Nanobody variants against a DUF721 domain from Desulfurella

The target is a DUF721 domain-containing protein from the bacterium Desulfurella; the sequence shown may be one domain of a longer chain. Every structure here is modelled, and every verdict on binding is a prediction drawn from how the modelled interface scores; nothing is measured.

Target sequence: MALVDISTATFDLLKDLGLERAVYIVKAKDIFRQLNFDENSVCVLNYKEGTLTLGVCNSIWHQEIENIKDIIIKKLNELSSDLKFDTIVVKEINL

The site combines helical residues (L35, I60, W61, E64, N67, I68, I71, I72 and K75) with loop residues (N36, F37, D38, N40, S41, C57 and N58). It is largely greasy, with acidic E64 and D38, basic K75 and several polar asparagines among the nonpolar side chains.

The binder is a nanobody, a single antibody domain that reaches its target mainly through three loops, CDR1, CDR2 and CDR3. Residues are numbered straight along the chain, not by an antibody scheme.

Starting binder sequence: QVQLVESGGALVQPGGSLRLSCAASGFTSKIGVMRWYRQAPGKEREWVAGMYVAVGYLSYEDSVKGRFTISRDDARNTVYLQMNSLKPEDTAVYYCNVLAGNEYWGQGTQVTVSS

This is the structural model for those sequences.
């Protein structure tokens, strides 16, 4: 009987249940939290195939995130072990 | 209660230096951006320098690059503007600005560069 790595088996089970995207979103949130933005001002809404979607609380924060998108992407890729960040999409939301 | 207290404005001769301070206190949201603006008599307020706290990114208006340096005391939520090689056109009221959840302004400190 071959031994199966528990982390690989857990991921395979989540994939079979259609939950793989939820795992990636949680991972993206954990990585983004390390930048220490105020969570009431900027939050992760979604992650899919290198695209991180950020929610911002107002138009001032929208502009500020747009100004530093490339820097945020660089920092996230430095912090991440297994997700890649290529693009940030910003949406204004009611937080 | 949120407070921004600027200090360090003075009268100096051309070529001189000043260091401005802005002490931030009373914030319940994390500070995201700390900035300096200035307003000369009869002019609109203009952005001078900024710091994006989360990513450690500094930026400067072209006319002050190489002469002004923004820095931060992480322990005290205090931002500084070191101003070197001052020119008469740097004469203005200098304002501290903080973006946390909302935007906050200080009352300003006067810098005068004159012979």
């Amino acid at each position: 009987m071959a031994l199966v790595d528990i982390s690989t088996a857990t991921f395979d089970l989540l994939k079979d249940l259609g939950l793989e995207r939820a795992v990636y979103i949680v991972k993206a949130k954990d990585i983004f939290r390390q930048l220490n933005f105020d969570e009431n001002s900027v939050c992760v809404l979604n992650y899919k195939e290198g695209t991180l979607t950020l929610g911002v609380c107002n138009s001032i924060w929208h502009q500020e995130i747009e100004n530093i998108k490339d820097i945020i992407i660089k920092k996230l890729n430095e912090l991440s072990s297994d997700l890649k960040f290529d693009t940030i999409v910003v949406k204004e939301i009611n937080l | 209660q949120v407070q921004l207290v600027e200090s360090g404005g003075a009268l100096v001769q051309p070529g001189g230096s000043l260091r401005l301070s802005c002490a931030a206190s009373g914030f319940t949201s994390k500070i995201g951006v700390m900035r300096w603006y200035r307003q000369a008599p009869g002019k609109e307020r203009e952005w001078v320098a900024g710091m994006y706290v989360a990513v450690g990114y500094l930026s400067y208006e072209d006319s002050v690059k190489g002469r002004f340096t923004i820095s931060r005391d992480d322990a005290r939520n205090t931002v500084y503007l070191q101003m070197n090689s001052l020119k008469p056109e740097d004469t203005a009221v200098y304002y501290c600005n903080v973006l946390a959840g909302n935007e906050y302004w200080g009352q300003g400190t006067q810098v005068t560069v004159s012979s």

In the starting model, binder R35 (CDR1) forms a salt bridge with target E64, and binder K30 hydrogen-bonds to N36 and, through its backbone, to D38. In CDR2, Y52 hydrogen-bonds to E64 and N67, while A54, V55 and Y57 cover nonpolar parts of the site. In CDR3, L99 rests against I60, W61 and E64, and the backbone of G101 hydrogen-bonds to N58 and W61. Each variant below is compared with the parent, the best design at that point.

1. The binder with A54K is predicted to underperform the parent. Position 54 is in CDR2, where the parent's small alanine sits against target L35 and F37. The lysine touches N36 and F37 instead, and contact with L35 is gone. A likely reason is that a long, charged side chain suits this nonpolar patch poorly. The change is dropped.

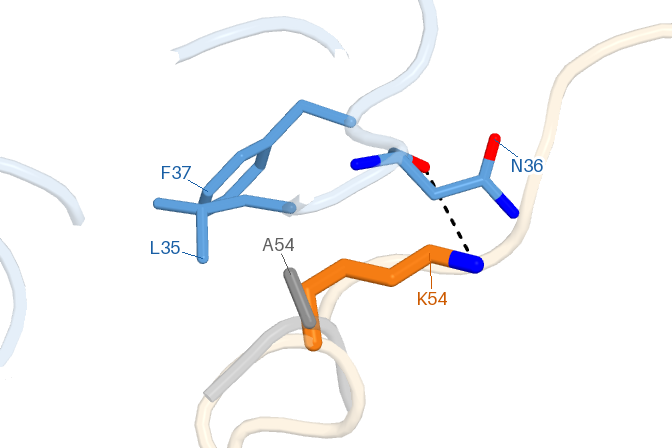
Close-up of A54K, with the old side chain in gray, the new one in orange and target residues L35, N36 and F37 in blue. The close-ups each come from a single predicted structure, whose polar contacts are dashed; a bond that most other predictions lack is treated as absent in the text.

2. Within the binder, the S29A change is predicted not to alter affinity for the target. Residue 29, in CDR1, lies near target D38, but serine makes only marginal contact there, and so does alanine. Removing the hydroxyl probably costs little because the model shows no hydrogen bond from it. The parent stays as it was.

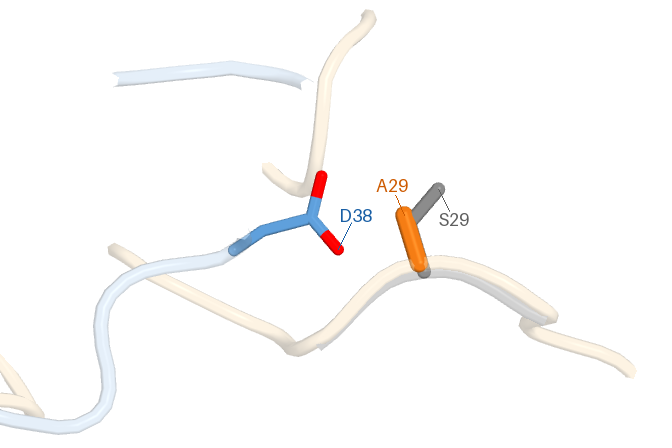
Close-up of S29A near target residue D38.

3. Y52E in the binder, when compared with the parent, is predicted to produce looser binding. The parent's Y52, in CDR2, hydrogen-bonds to target E64 and N67 and lies against E64 and I68. Glutamate keeps only the I68 contact and brings its negative charge close to E64. Repulsion between like charges is the likely problem, and a new contact between binder V33 and E64 does not make up for it. The change is not kept.

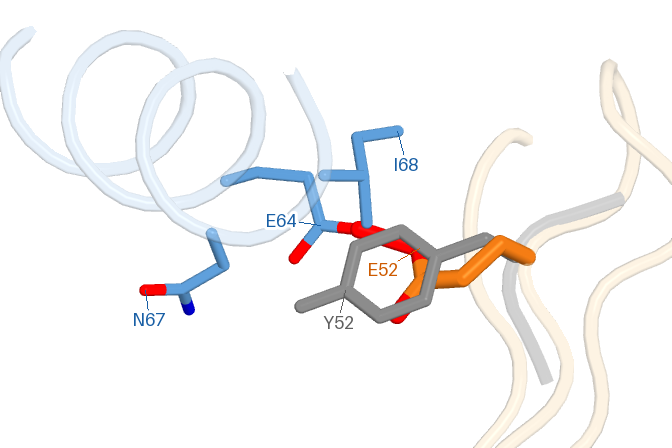
Close-up of Y52E, with target residues E64, N67 and I68.

4. With A100L applied, binding to the target is presumably maintained. In the parent, A100 in CDR3 only grazes target S41 and W61. Leucine's backbone gains a hydrogen bond to W61, but its larger side chain makes no notable contact of its own, which may be why the extra bulk brings no predicted gain. The parent carries on.

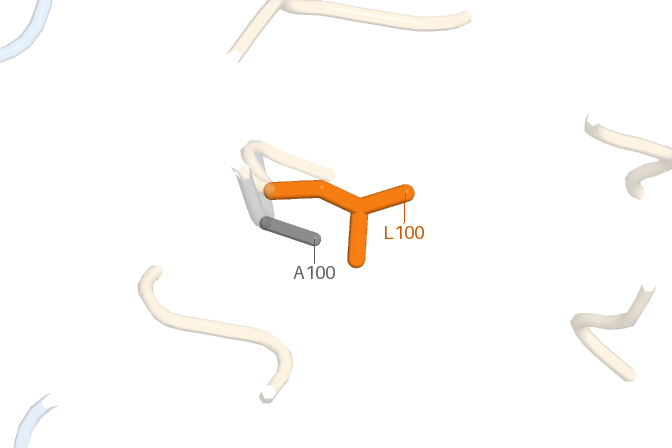
Close-up of A100L, where no target residue is close enough to be drawn.

5. The binder with A100S is predicted to match the parent. At the same CDR3 position, serine's backbone hydrogen-bonds to target S41, a contact the parent's alanine lacks. The added hydroxyl has no partner in the model, so the polar side chain probably contributes little. The parent is unchanged.

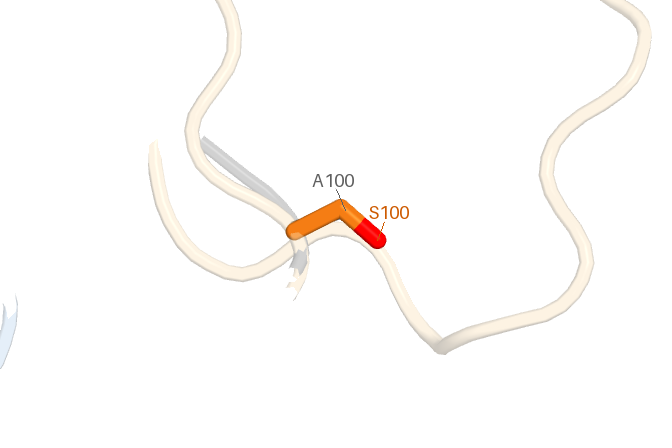
Close-up of A100S, where no target residue is close enough to be drawn.

6. Within the binder, the Y52G change is predicted not to alter affinity for the target. Glycine has no side chain, so the parent tyrosine's hydrogen bonds to E64 and N67 and its contacts with E64 and I68 all disappear. Elsewhere, binder V33 now touches E64, V55 reaches L35 and Y57 hydrogen-bonds to E64. These gains may offset the loss; unlike glutamate, glycine also brings no charge near E64. The parent is retained.

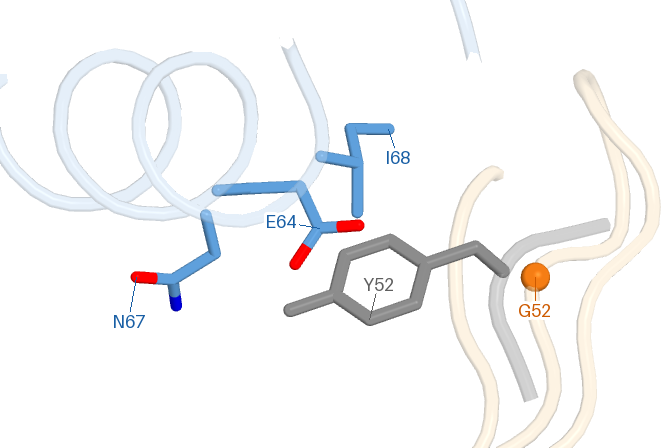
Close-up of Y52G, with target residues E64, N67 and I68.

7. S29N in the binder, when compared with the parent, is predicted to produce tighter binding. The parent's CDR1 serine has only a glancing contact with target D38. Asparagine both hydrogen-bonds to D38 and lies against it. A longer polar side chain next to an acidic residue is a plausible source of the gain. S29N is carried forward and defines the new parent.

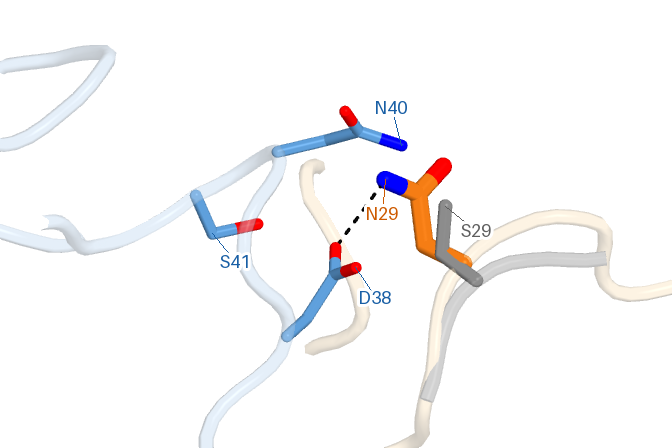
Close-up of S29N, with target residues D38, N40 and S41.

8. With V55I applied, binding to the target is presumably reduced. In the parent, V55 in CDR2 touches target F37, I71 and K75. Isoleucine keeps all three and adds I68, so the contacts do not explain the result. The slightly larger side chain may fit less comfortably, but that is only a guess. The S29N parent stands.

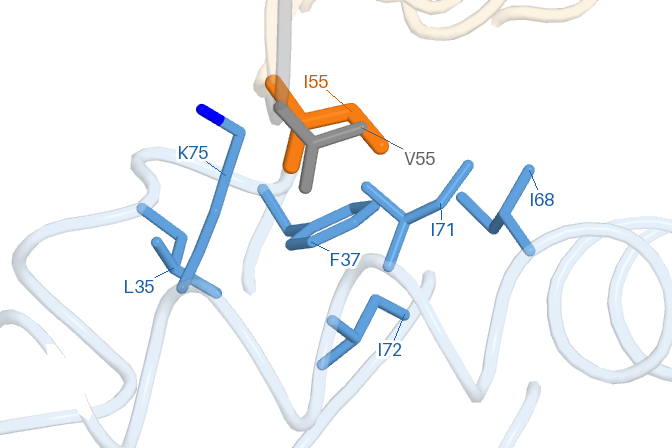
Close-up of V55I, with target residues L35, F37, I68, I71, I72 and K75.

9. The binder with G101V is predicted to outbind the parent. In CDR3, the backbone of G101 hydrogen-bonds to target N58 and W61. Valine's backbone keeps the N58 bond but loses the one to W61, while its side chain settles against N40. Nearby, the backbone of A100 now bonds to W61, and that of K30 to D38. The side chain that glycine lacks probably helps by adding contact. G101V joins S29N in the new parent.

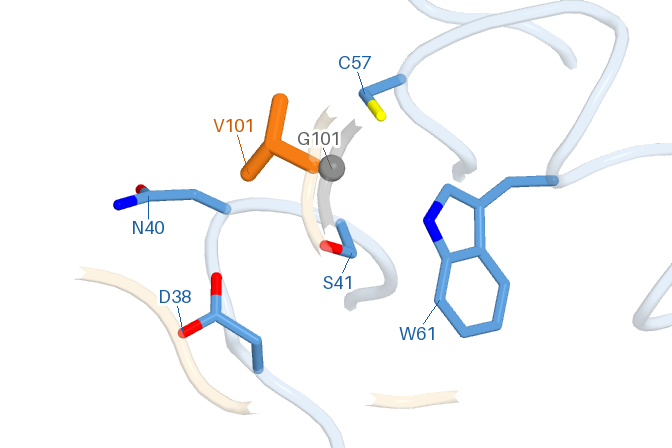
Close-up of G101V, with target residues D38, N40, S41, C57 and W61.

10. Within the binder, the Y52E change is predicted to decrease affinity for the target. This repeats an earlier change on the newer parent. Tyrosine's hydrogen bonds to E64 and N67 are lost again, glutamate again sits close to the like-charged E64, and only I68 remains in contact. Binder V33 gains contact with E64 and V55 with F37, yet charge repulsion remains the simplest explanation. The change is discarded.

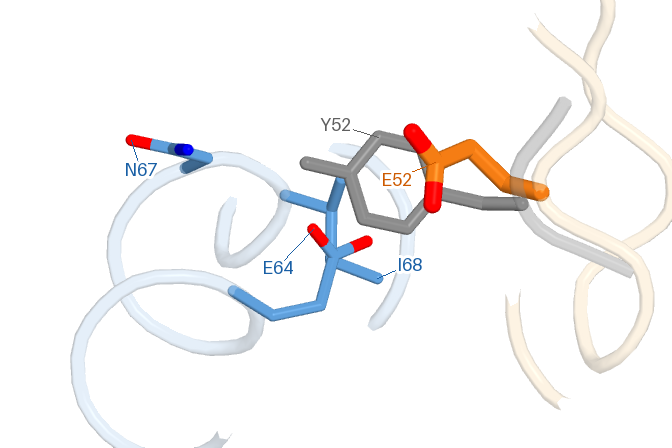
Close-up of Y52E in the newer parent, with target residues E64, N67 and I68.

11. L99N in the binder, when compared with the parent, is predicted to produce equivalent binding. The parent's L99, in CDR3, rests against target I60, W61 and E64. Asparagine gives up that coverage for a hydrogen bond to E64, while binder V33 gains contact with W61 and E64. Polar and nonpolar contacts appear to trade off here. The parent remains in place.

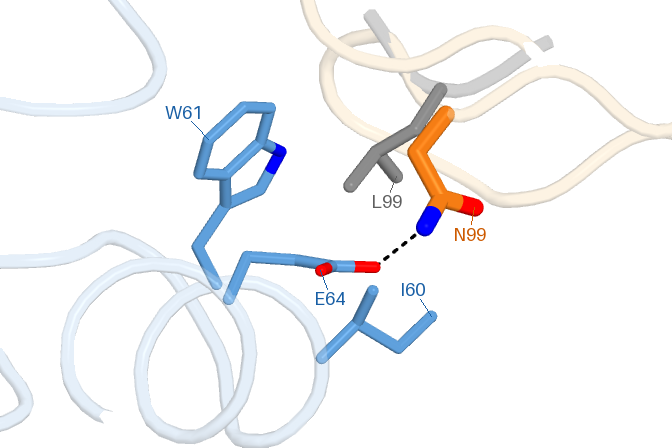
Close-up of L99N, with target residues I60, W61 and E64.

12. With L99I applied, binding to the target is presumably enhanced. Isoleucine touches the same three target residues as the parent's leucine: I60, W61 and E64. The visible difference is at binder V33, which now meets W61 and E64. The same V33 contacts appear with L99N, which is predicted only to match, so they cannot be the whole explanation; keeping a nonpolar side chain beside I60 and W61 may also matter. The new parent carries S29N, G101V and L99I.

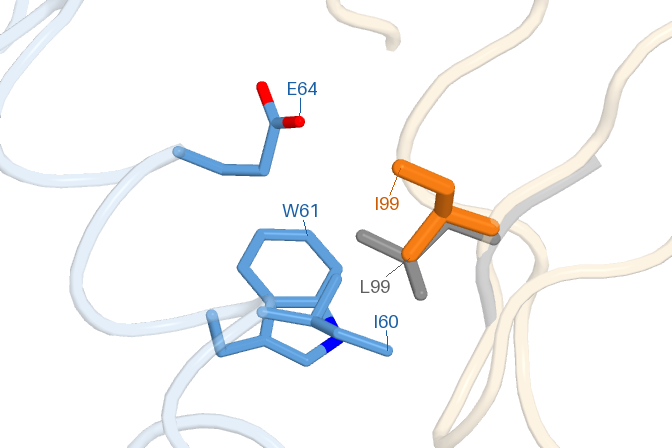
Close-up of L99I, with target residues I60, W61 and E64.

13. The binder with A54Y is predicted to underperform the parent. In CDR2, alanine's contacts with target L35 and F37 give way to tyrosine's contacts with N36, F37 and W61, plus a side-chain hydrogen bond to the backbone of D38. Binder V55 loses I72. Despite the added contacts, the large ring may be too bulky for a place where alanine fits. The change is left out.

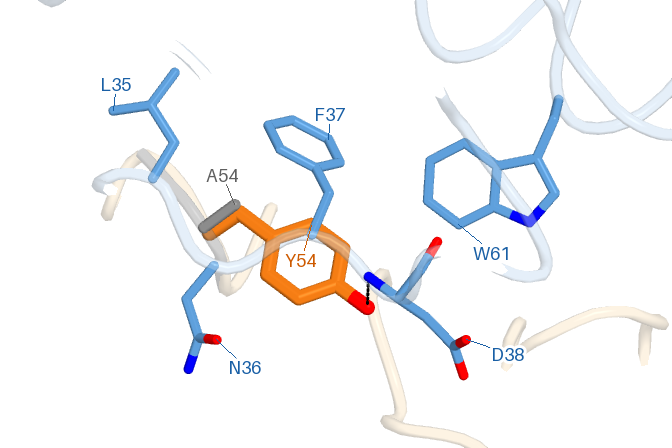
Close-up of A54Y, with target residues L35, N36, F37, D38 and W61.

14. Within the binder, the Y52W change is predicted to decrease affinity for the target. Tryptophan keeps the parent tyrosine's hydrogen bond to E64 and its contact with I68, but loses the bond to N67. Binder V33 also loses W61, and V55 exchanges I72 for F37. Being aromatic is evidently not enough; the lost polar contact with N67 may contribute. The parent holds.

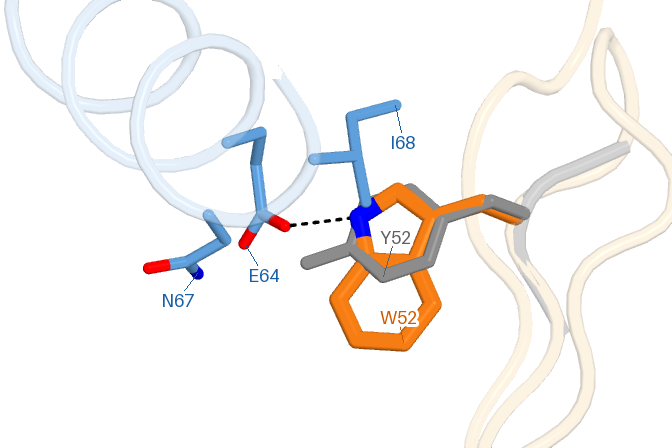
Close-up of Y52W, with target residues E64, N67 and I68.

15. Y52L in the binder, when compared with the parent, is predicted to produce much looser binding. Leucine retains contact with target I68 but cannot replace tyrosine's hydrogen bonds to E64 and N67. Binder V33 loses W61 and V55 loses I72. A nonpolar side chain beside charged E64 and polar N67 is a likely part of the large drop. The change is rejected.

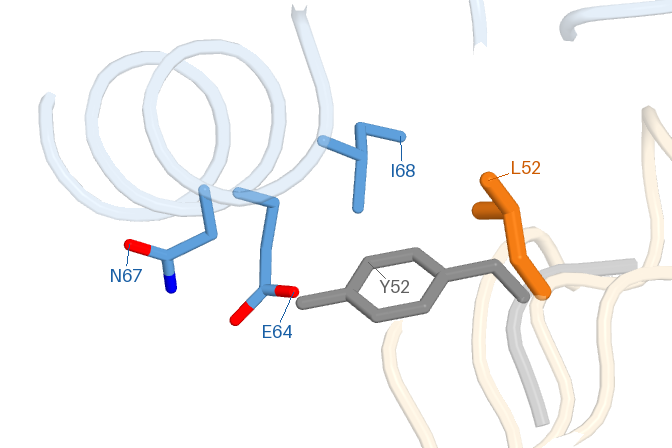
Close-up of Y52L, with target residues E64, N67 and I68.

16. With V55N applied, binding to the target is presumably much reduced. The parent's V55, in CDR2, touches target I71, I72 and K75. Asparagine keeps I71 and K75 but loses I72, and binder V33 loses W61. Placing a polar side chain against isoleucines, with no hydrogen bond in return, plausibly accounts for much of the loss. The parent is kept.

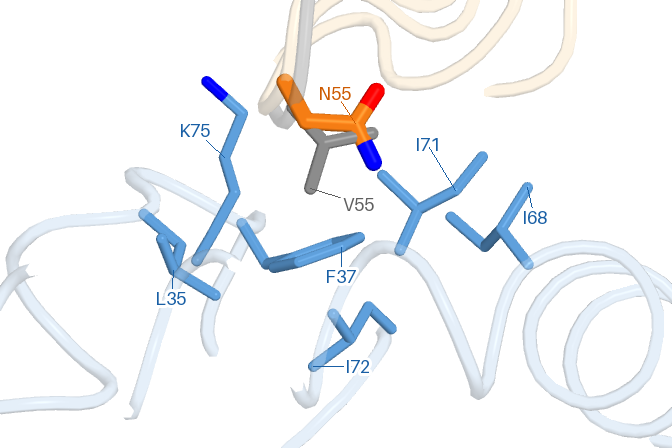
Close-up of V55N, with target residues L35, F37, I68, I71, I72 and K75.

17. The binder with N102T is predicted to match the parent. At this CDR3 position, asparagine has only slight contact with target N58; threonine has slight contact with N58 and I60. Binder V101 loses its contact with N40, with no predicted penalty. Position 102 probably sits too far out for this swap to matter much. The parent is unchanged.

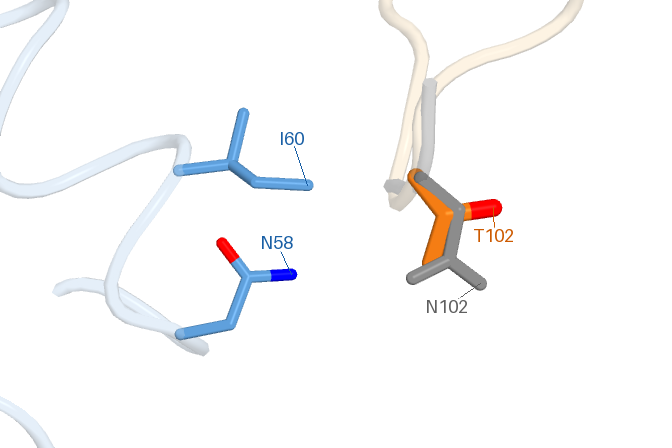
Close-up of N102T, with target residues N58 and I60.

The best design carries S29N, G101V and L99I, and is predicted to bind far better than the starting binder.

Final binder sequence: QVQLVESGGALVQPGGSLRLSCAASGFTNKIGVMRWYRQAPGKEREWVAGMYVAVGYLSYEDSVKGRFTISRDDARNTVYLQMNSLKPEDTAVYYCNVIAVNEYWGQGTQVTVSS

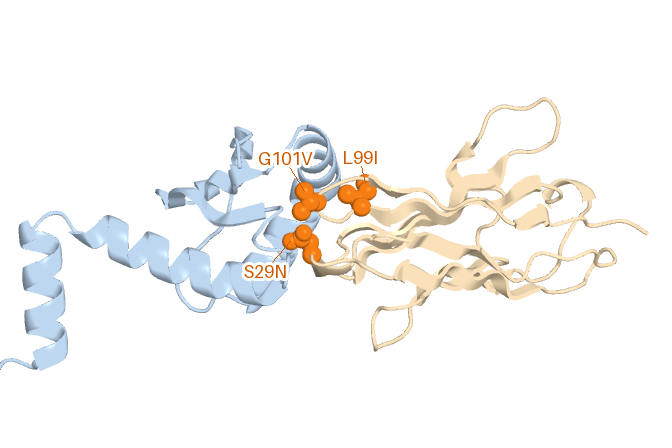
The whole final complex, with the target in pale blue, the binder in pale orange and the side chains that differ from the start shown as orange spheres.

The predictions favor a binder that meets this target's polar and greasy parts with different side chains. In CDR1, R35 offers a positive charge to E64, though no variant tests it. Position 29 favors asparagine, which can hydrogen-bond to D38; serine and alanine make little use of that residue.

In CDR2, position 52 favors tyrosine, which joins polar contacts with E64 and N67 to contact with I68. Glutamate is best avoided beside E64, and leucine and tryptophan also fare worse. Glycine's predicted match in the starting binder is a caution: neighboring residues can sometimes compensate, and it was not tried in the later parents. Position 54 favors a small residue, since both lysine and tyrosine lose out. Position 55 favors valine against the isoleucines; asparagine is much worse, and even isoleucine is worse.

In CDR3, position 99 favors isoleucine near I60 and W61, although asparagine holds level with leucine. Position 101 favors valine over glycine, but its contact with N40 may not be the reason, since losing it alongside N102T carries no predicted cost. Positions 100 and 102 look tolerant of the few changes tried. Across the site, adding contacts is not a reliable guide by itself: the side chain's size, charge and polarity also have to suit its surroundings.